# Shaping a minibinder for a Pseudonocardia DUF3558 protein

The target, a DUF3558 domain-containing protein from Pseudonocardia (possibly just one domain of it): MTHQRGLSAILLLGALTLAGCASTTAGTPTVQEAQEQAASRLPGADAGPPIDGCALLSAAEVSDLIGANDGGRPSGISTAGGGCMWENQTTYHSVTVEVGNPGSAPGGVLPKWDPMLGEERKVGTDMRDINGGIEFAAGDRDCMVQVSTTDAAADRASGLALVEKVRQRVG

The starting design, a 79-residue minibinder: NKKEEEEEKEFDLILEQAIKVYRQIYPEASYEEAKAIILEKVNKAYPKSKLMSRIKFLQMILFAYRPERAKKKAKERKQ

Structure prediction before any mutation:
Amino acid sequence: MTHQRGLSAILLLGALTLAGCASTTAGTPTVQEAQEQAASRLPGADAGPPIDGCALLSAAEVSDLIGANDGGRPSGISTAGGGCMWENQTTYHSVTVEVGNPGSAPGGVLPKWDPMLGEERKVGTDMRDINGGIEFAAGDRDCMVQVSTTDAAADRASGLALVEKVRQRVG
Amino acid sequence: NKKEEEEEKEFDLILEQAIKVYRQIYPEASYEEAKAIILEKVNKAYPKSKLMSRIKFLQMILFAYRPERAKKKAKERKQ
């Protein structure tokens, strides 16, 4: 009888990871890596580069709102805008930001309300509720933010603070 | 259970809205092609076991598609 079981364990740790590939992946790509790869494959050249939605808020800003989180998952939709959703994978609390293309809110005026989203509800001056988040203009871009925890009043206050930050950063 | 069933219905409703908007931007896409593209984005973000996370992500991308629709319609009218 030979010591074949010990050799199998060693091979799993070392040999397979070195068999022709120096970059060893411990698991599947992160969701963020997969989203970036999908976005790079999107068809068509657009009028300008997309905004990196996941760079609109710092890691500290997001963690102050929802704690430890996944680092953000880009929306990958807007051709010259961008968005991101961060989630605390333990609590399922989340932060969402989406910045639309230039011209999506001409003159800082939000587009006509889409009734398929339900009844329009104002949130202060020139802002409105969108599925519990806040829709607003940043320059000529139609944008939204949403903080989602278990405290709706705090979420609304946090969302209003994020509106100010996004307006400053998108400008 | 009823909560899970209602969340599945909410996801399906938002998905249908997203498919409709997608096909207004890309009228050459079939219903099945649009659905597959949208679900691919949602599936890459969150597994099916995280239904509420998937709903929130889908709401974000539905929001993102609406400005694209308006931009395309404006270009068509200036032709």

The site is largely a surface of strands on the target, including M85, E87, T96, E98 and M144, bordered by loop residues such as I77, N101 and D114 and by the helical M116 and L117. The binder meets it mainly through its third helix, with additional contacts from the first two helices and a loop. Every structure and outcome here is computed, and none comes from a laboratory measurement.

## 1. Y65->F

Is Y65->F harmful or helpful to the complex with the target?

Harmful, the prediction says. In the starting design, Y65 on the binder's third helix rests against the target's I77. Phenylalanine keeps the ring and drops only the hydroxyl, yet the mutant cannot be placed on the target with confidence. The contact with I77 does not explain why so small a change matters. The binder keeps Y65.

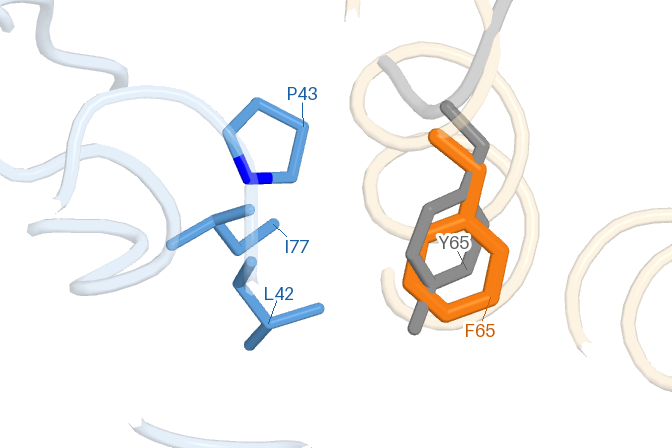
Y65->F near the target's L42, P43 and I77, with the old side chain in gray, the new one in orange and target residues in blue. Only one of the repeated predictions is pictured each time, with dashes for its possible hydrogen bonds; some don't hold up in repeat predictions, and the text doesn't count them.

## 2. K71->E

Say we engineer K71->E into the binder: gain, loss, or no real change in binding?

A predicted gain. K71, farther along the third helix, makes no lasting contact with the target, whereas glutamate forms a hydrogen bond with the target's N101. A carboxylate is a good acceptor for an asparagine amide, so the mutation probably turns an idle position into an anchor. This becomes the best design so far, and E71 carries forward.

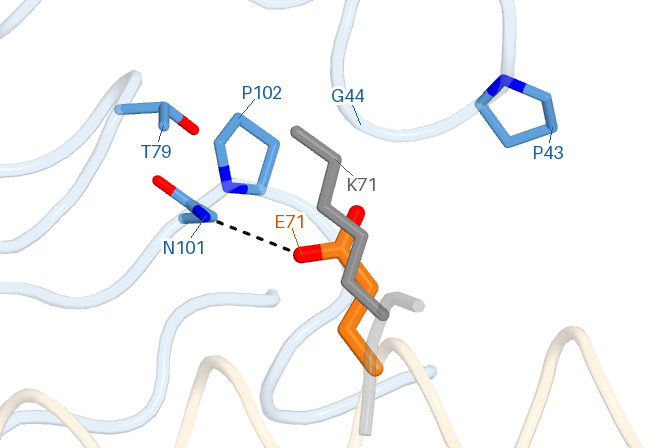
K71->E beside the target's T79, N101 and P102.

## 3. P67->V

After P67->V, does the binder hold the target more or less avidly?

More avidly, as modelled. P67 in the third helix lies against the target's D142, while valine only grazes D142 and S104. The binder also shifts. On its first helix, I14 reaches the target's N131, and Q17 leaves M116 to touch L117 and hydrogen-bond with N131. Binder K41 loses the target's I77, and binder K56 loses its bond to the backbone of Y92.

Valine supplies the backbone NH that proline lacks, so the benefit may come from a more regular helix and its new seating. V67 joins E71 in the best design so far.

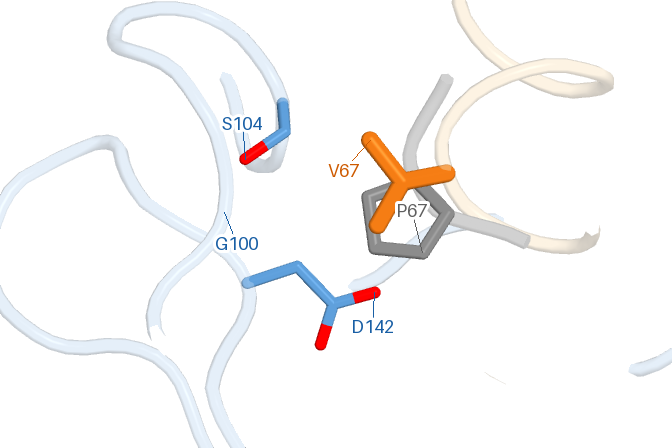
P67->V with the target's G100, S104 and D142.

## 4. F63->Y

Should F63->Y go into the affinity-maturation round?

No; it is predicted to undermine binding severely. F63, in the middle of the third helix, nestles among the target's E98, G100, D142, C143 and M144. Tyrosine keeps M144 and touches I130 but loses the rest. The binder moves, and its I14 and Q17 let go of the target's N131 and L117. The likely reason is that this snug spot has no room for a hydroxyl, or no partner to repay burying one. F63 stays.

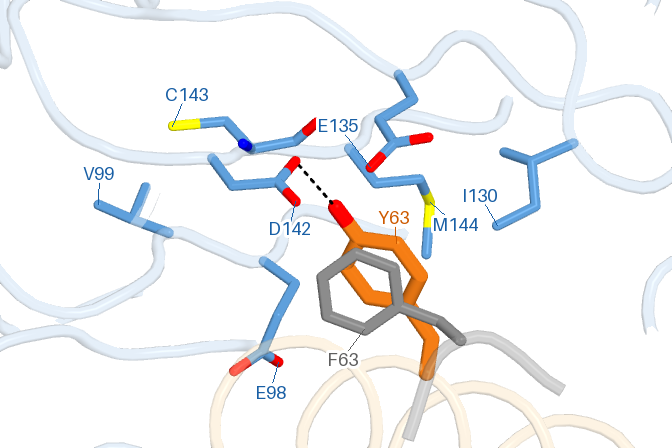
F63->Y among the target's E98, I130, E135, D142, C143 and M144.

## 5. Q59->T

Is Q59->T harmful or helpful to the complex?

Harmful, by the calculation. From the third helix, Q59 touches the target's N131 and hydrogen-bonds to Q146. Threonine gives up both and touches M144 instead. Binder F63 picks up the target's I130 and E135, but that does not make up the difference. Threonine is probably too short to reach glutamine's polar partners, and it is less at home in a helix. Q59 is retained.

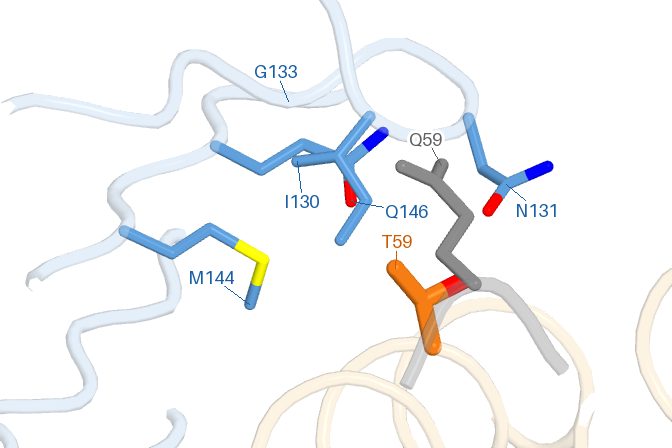
Q59->T near the target's I130, N131, M144 and Q146.

## 6. R69->F

Suppose R69->F is built into the binder: gain, loss, or no real change?

A loss in predicted binding. R69 on the third helix forms a salt bridge with the target's D114, while phenylalanine has no charge to offer and finds no stable partner. The binder repositions: its K56 trades a hydrogen bond to the target's S148 for bonds to S94 and the Y92 backbone, and its I14 and F57 lose N131 and I77, respectively. The broken charge pair is the simplest explanation, and R69 remains.

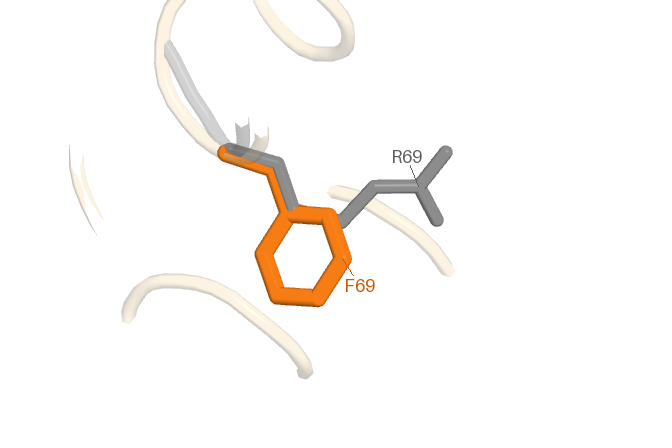
R69->F, with the old binder overlaid on the new pose and no target residue near enough to draw.

## 7. M60->W

With M60->W, is the target bound more or less avidly?

Far less avidly, the prediction suggests. M60 points from the third helix into the target's strand surface, meeting S75, G83, C84, T96 and E98. Tryptophan keeps these, adds I77, M85 and M144, and hydrogen-bonds to E98. Nearby, however, the binder's Y46, K56 and F57 lose their contacts with the target's R73, S148 and S75, respectively.

The large, rigid ring probably crowds the center of the interface and disturbs its neighbors. A side chain can touch more of the target and still fit worse. This mutation is dropped.

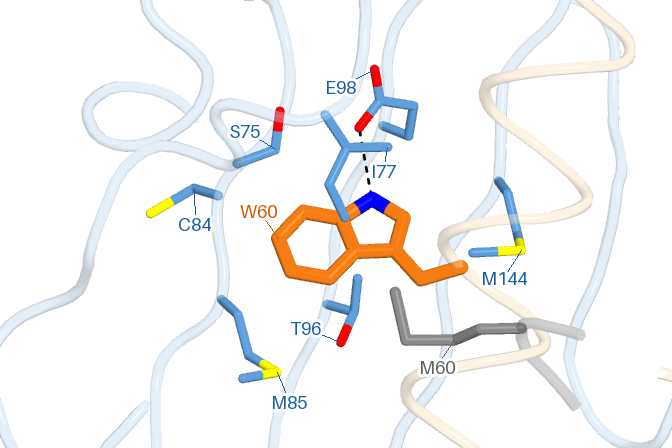
M60->W against the target's S75, I77, C84, M85, T96, E98 and M144.

## 8. R69->Y

Does R69->Y belong in the affinity-maturation round?

No; computed binding falls sharply. Tyrosine removes the salt bridge to the target's D114, and its hydroxyl secures no contact in return. The binder shifts, pulling its I14 and Q17 away from the target's N131 and L117, although its K41 and K56 find other partners.

Both aromatic replacements suggest that this position needs a positive charge facing D114. Losing Q17's contacts may be why tyrosine costs more than phenylalanine. The binder again keeps R69.

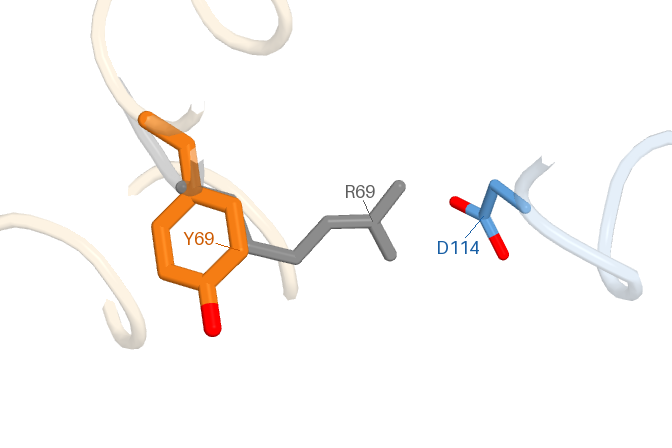
R69->Y with the target's D114.

## 9. S53->N

Does S53->N harm or help the complex?

Neither; it is predicted to be roughly neutral. S53, early in the third helix, hydrogen-bonds to the target's E87, and asparagine does the same. Binder Q59 gains contacts with the target's M144 and the I130 backbone, without a clear benefit. Either small hydrogen-bond donor appears to satisfy the glutamate, and the design stays with S53.

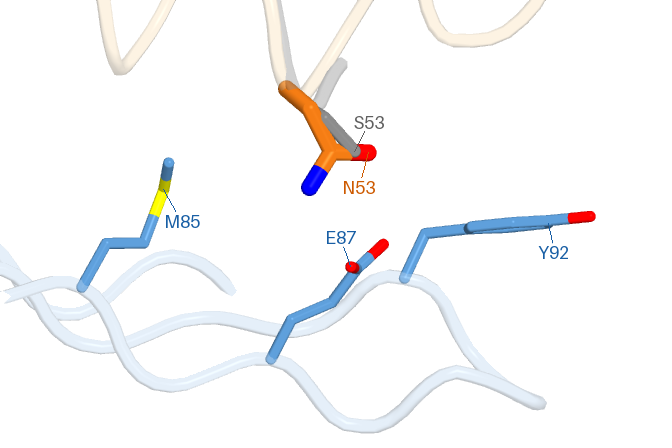
S53->N beside the target's M85, E87 and Y92.

## 10. M60->Q

Say we introduce M60->Q: gain, loss, or no real change in binding?

A computed gain. Glutamine gives up methionine's contacts with the target's S75, G83 and T96, but stays against E98 and hydrogen-bonds to both E98 and the backbone of C84. Elsewhere, binder Q59 engages the target's M144 and the I130 backbone, and binder V67 settles against G100.

Glutamine is about as slender as methionine, and its amide can both donate and accept hydrogen bonds. It seems to satisfy this polar patch without the bulk of tryptophan, which also bonded to E98. Q60 joins V67 and E71 in the best design so far.

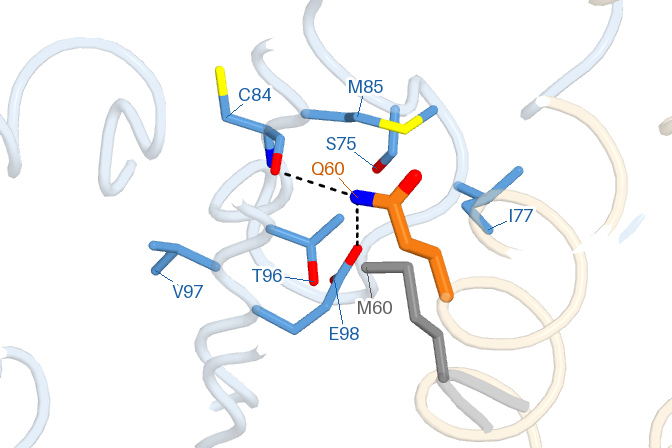
M60->Q with the target's S75, C84, M85, T96 and E98.

## 11. I61->V

After I61->V, does the binder bind more or less avidly?

Apparently neither; modelled binding looks unchanged. I61 on the third helix leans on the target's I77, and valine, one carbon smaller, keeps that hydrophobic contact. The extra carbon seems to contribute little. With no improvement to carry forward, I61 stays.

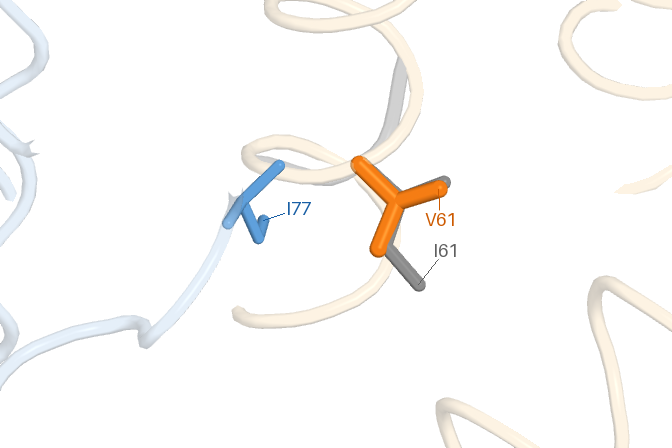
I61->V next to the target's I77.

## 12. Q60->L

Should Q60->L be taken into affinity maturation?

No; it is expected to weaken binding. Leucine touches the target's S75 and C84, but it cannot form glutamine's hydrogen bonds to E98 and the C84 backbone. The binder slides: its Q17 returns to the target's M116, its I14 and Q17 release N131, and its K41 gains I77 as its F57 loses it.

Taken with methionine and tryptophan, this suggests that position 60 is best served by a side chain that is both slim and polar. Q60 is kept.

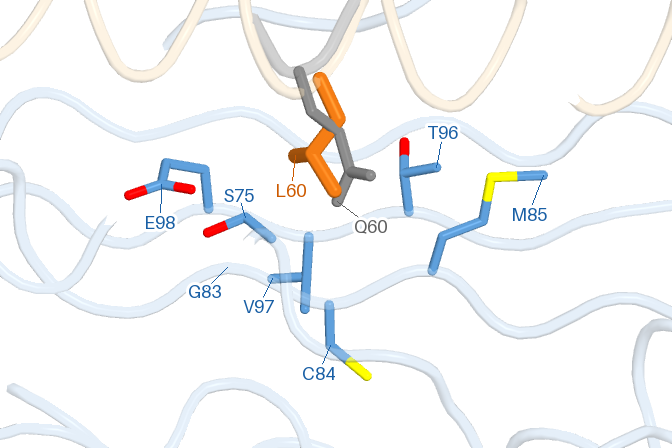
Q60->L among the target's S75, G83, C84, T96 and E98.

## 13. K44->R

Is K44->R harmful or helpful to the complex?

Neither, as far as the prediction can tell. Position 44 is on the binder's second helix, where neither lysine nor arginine keeps up a contact with the target. Binder K56 settles against the target's S148, to no evident effect. Exchanging one positive side chain for another probably matters little without a partner, and K44 remains.

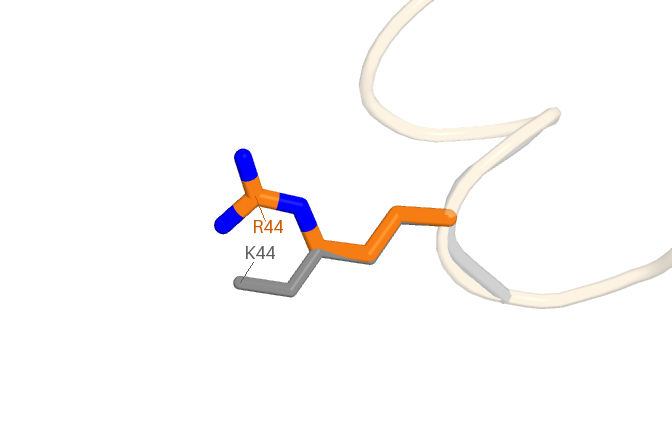
K44->R, with the old binder superposed on the new pose and no target residue within drawing range.

## 14. Y46->F

If we engineer in Y46->F, is the result a gain, a loss, or no real change?

A predicted loss. Y46 sits in the binder loop after the second helix and lies against the target's R73 and M85. Phenylalanine touches the same residues, and the binder's Q59 and Q60 even gain contacts with the target's N131 and T96, respectively. The contacts therefore leave the loss unexplained. The hydroxyl might suit the charged surroundings or steady the loop, but that is conjecture. Y46 stays.

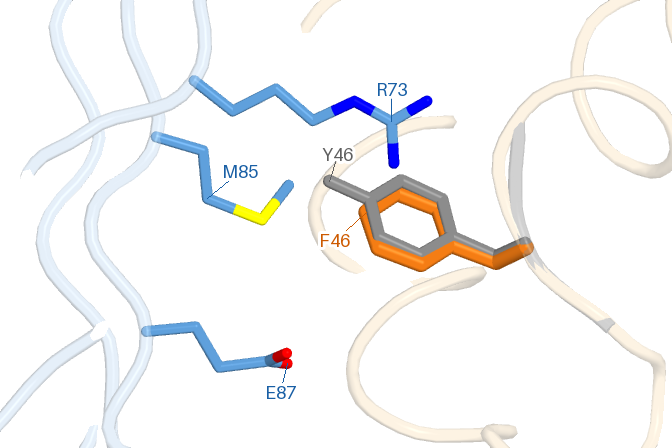
Y46->F with the target's R73, M85 and E87.

## 15. K50->H

After K50->H, is the target held more or less avidly?

Neither, it seems; predicted binding is about the same. K50, in the loop leading into the binder's third helix, rests against the target's Y92, and histidine does too. Binder K56 also comes to lie against the target's S148. The tyrosine ring appears to accept either lysine's long chain or another ring, so a full positive charge is probably unnecessary here. K50 is left in place.

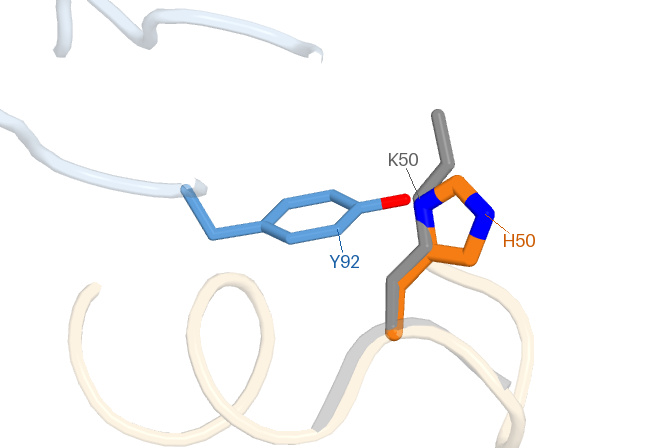
K50->H beside the target's Y92, with the old binder overlaid on the new pose.

## Which design comes out best?

The best design overall carries M60->Q/P67->V/K71->E, all on the third helix. It is predicted to bind far better than the starting design, and its interface is modelled with confidence.

Its sequence: NKKEEEEEKEFDLILEQAIKVYRQIYPEASYEEAKAIILEKVNKAYPKSKLMSRIKFLQQILFAYRVERAEKKAKERKQ

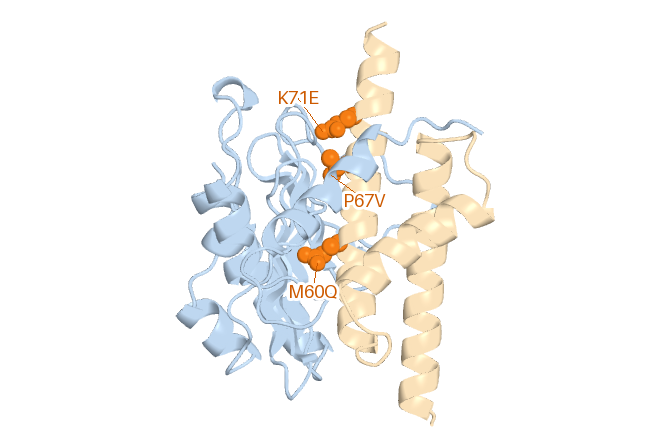
The whole final complex, with the target in pale blue, the binder in pale orange and the side chains that differ from the start as orange spheres.

## What does this target want from a binder?

The predictions favor a helix laid across the target's strands, with a closely fitting ring surrounded by polar anchors. Binder position 63 does best with phenylalanine against the target's E98, D142, C143 and M144. Glutamine suits position 60, where it bonds to E98 and the C84 backbone, and position 59, where it reaches N131, Q146 and the I130 backbone. Farther along, the predictions favor arginine at 69 for the target's D114, glutamate at 71 for N101, and valine over proline at 67. The binder's I14 and Q17 add contacts around N131 and L117, and these are often lost in designs that fare worse.

There is some freedom at the margins of the binder's interface: serine or asparagine at 53, isoleucine or valine at 61, lysine or histidine at 50, and lysine or arginine at 44 all give similar predicted binding.

The predictions argue most strongly against tryptophan at 60 and tyrosine at 63 or 69. They also disfavor leucine in place of Q60, threonine at 59, phenylalanine at 69, and removing the hydroxyl from Y46 or Y65. Overall, they favor side chains sized and charged to match their polar partners over added bulk or hydrophobic surface.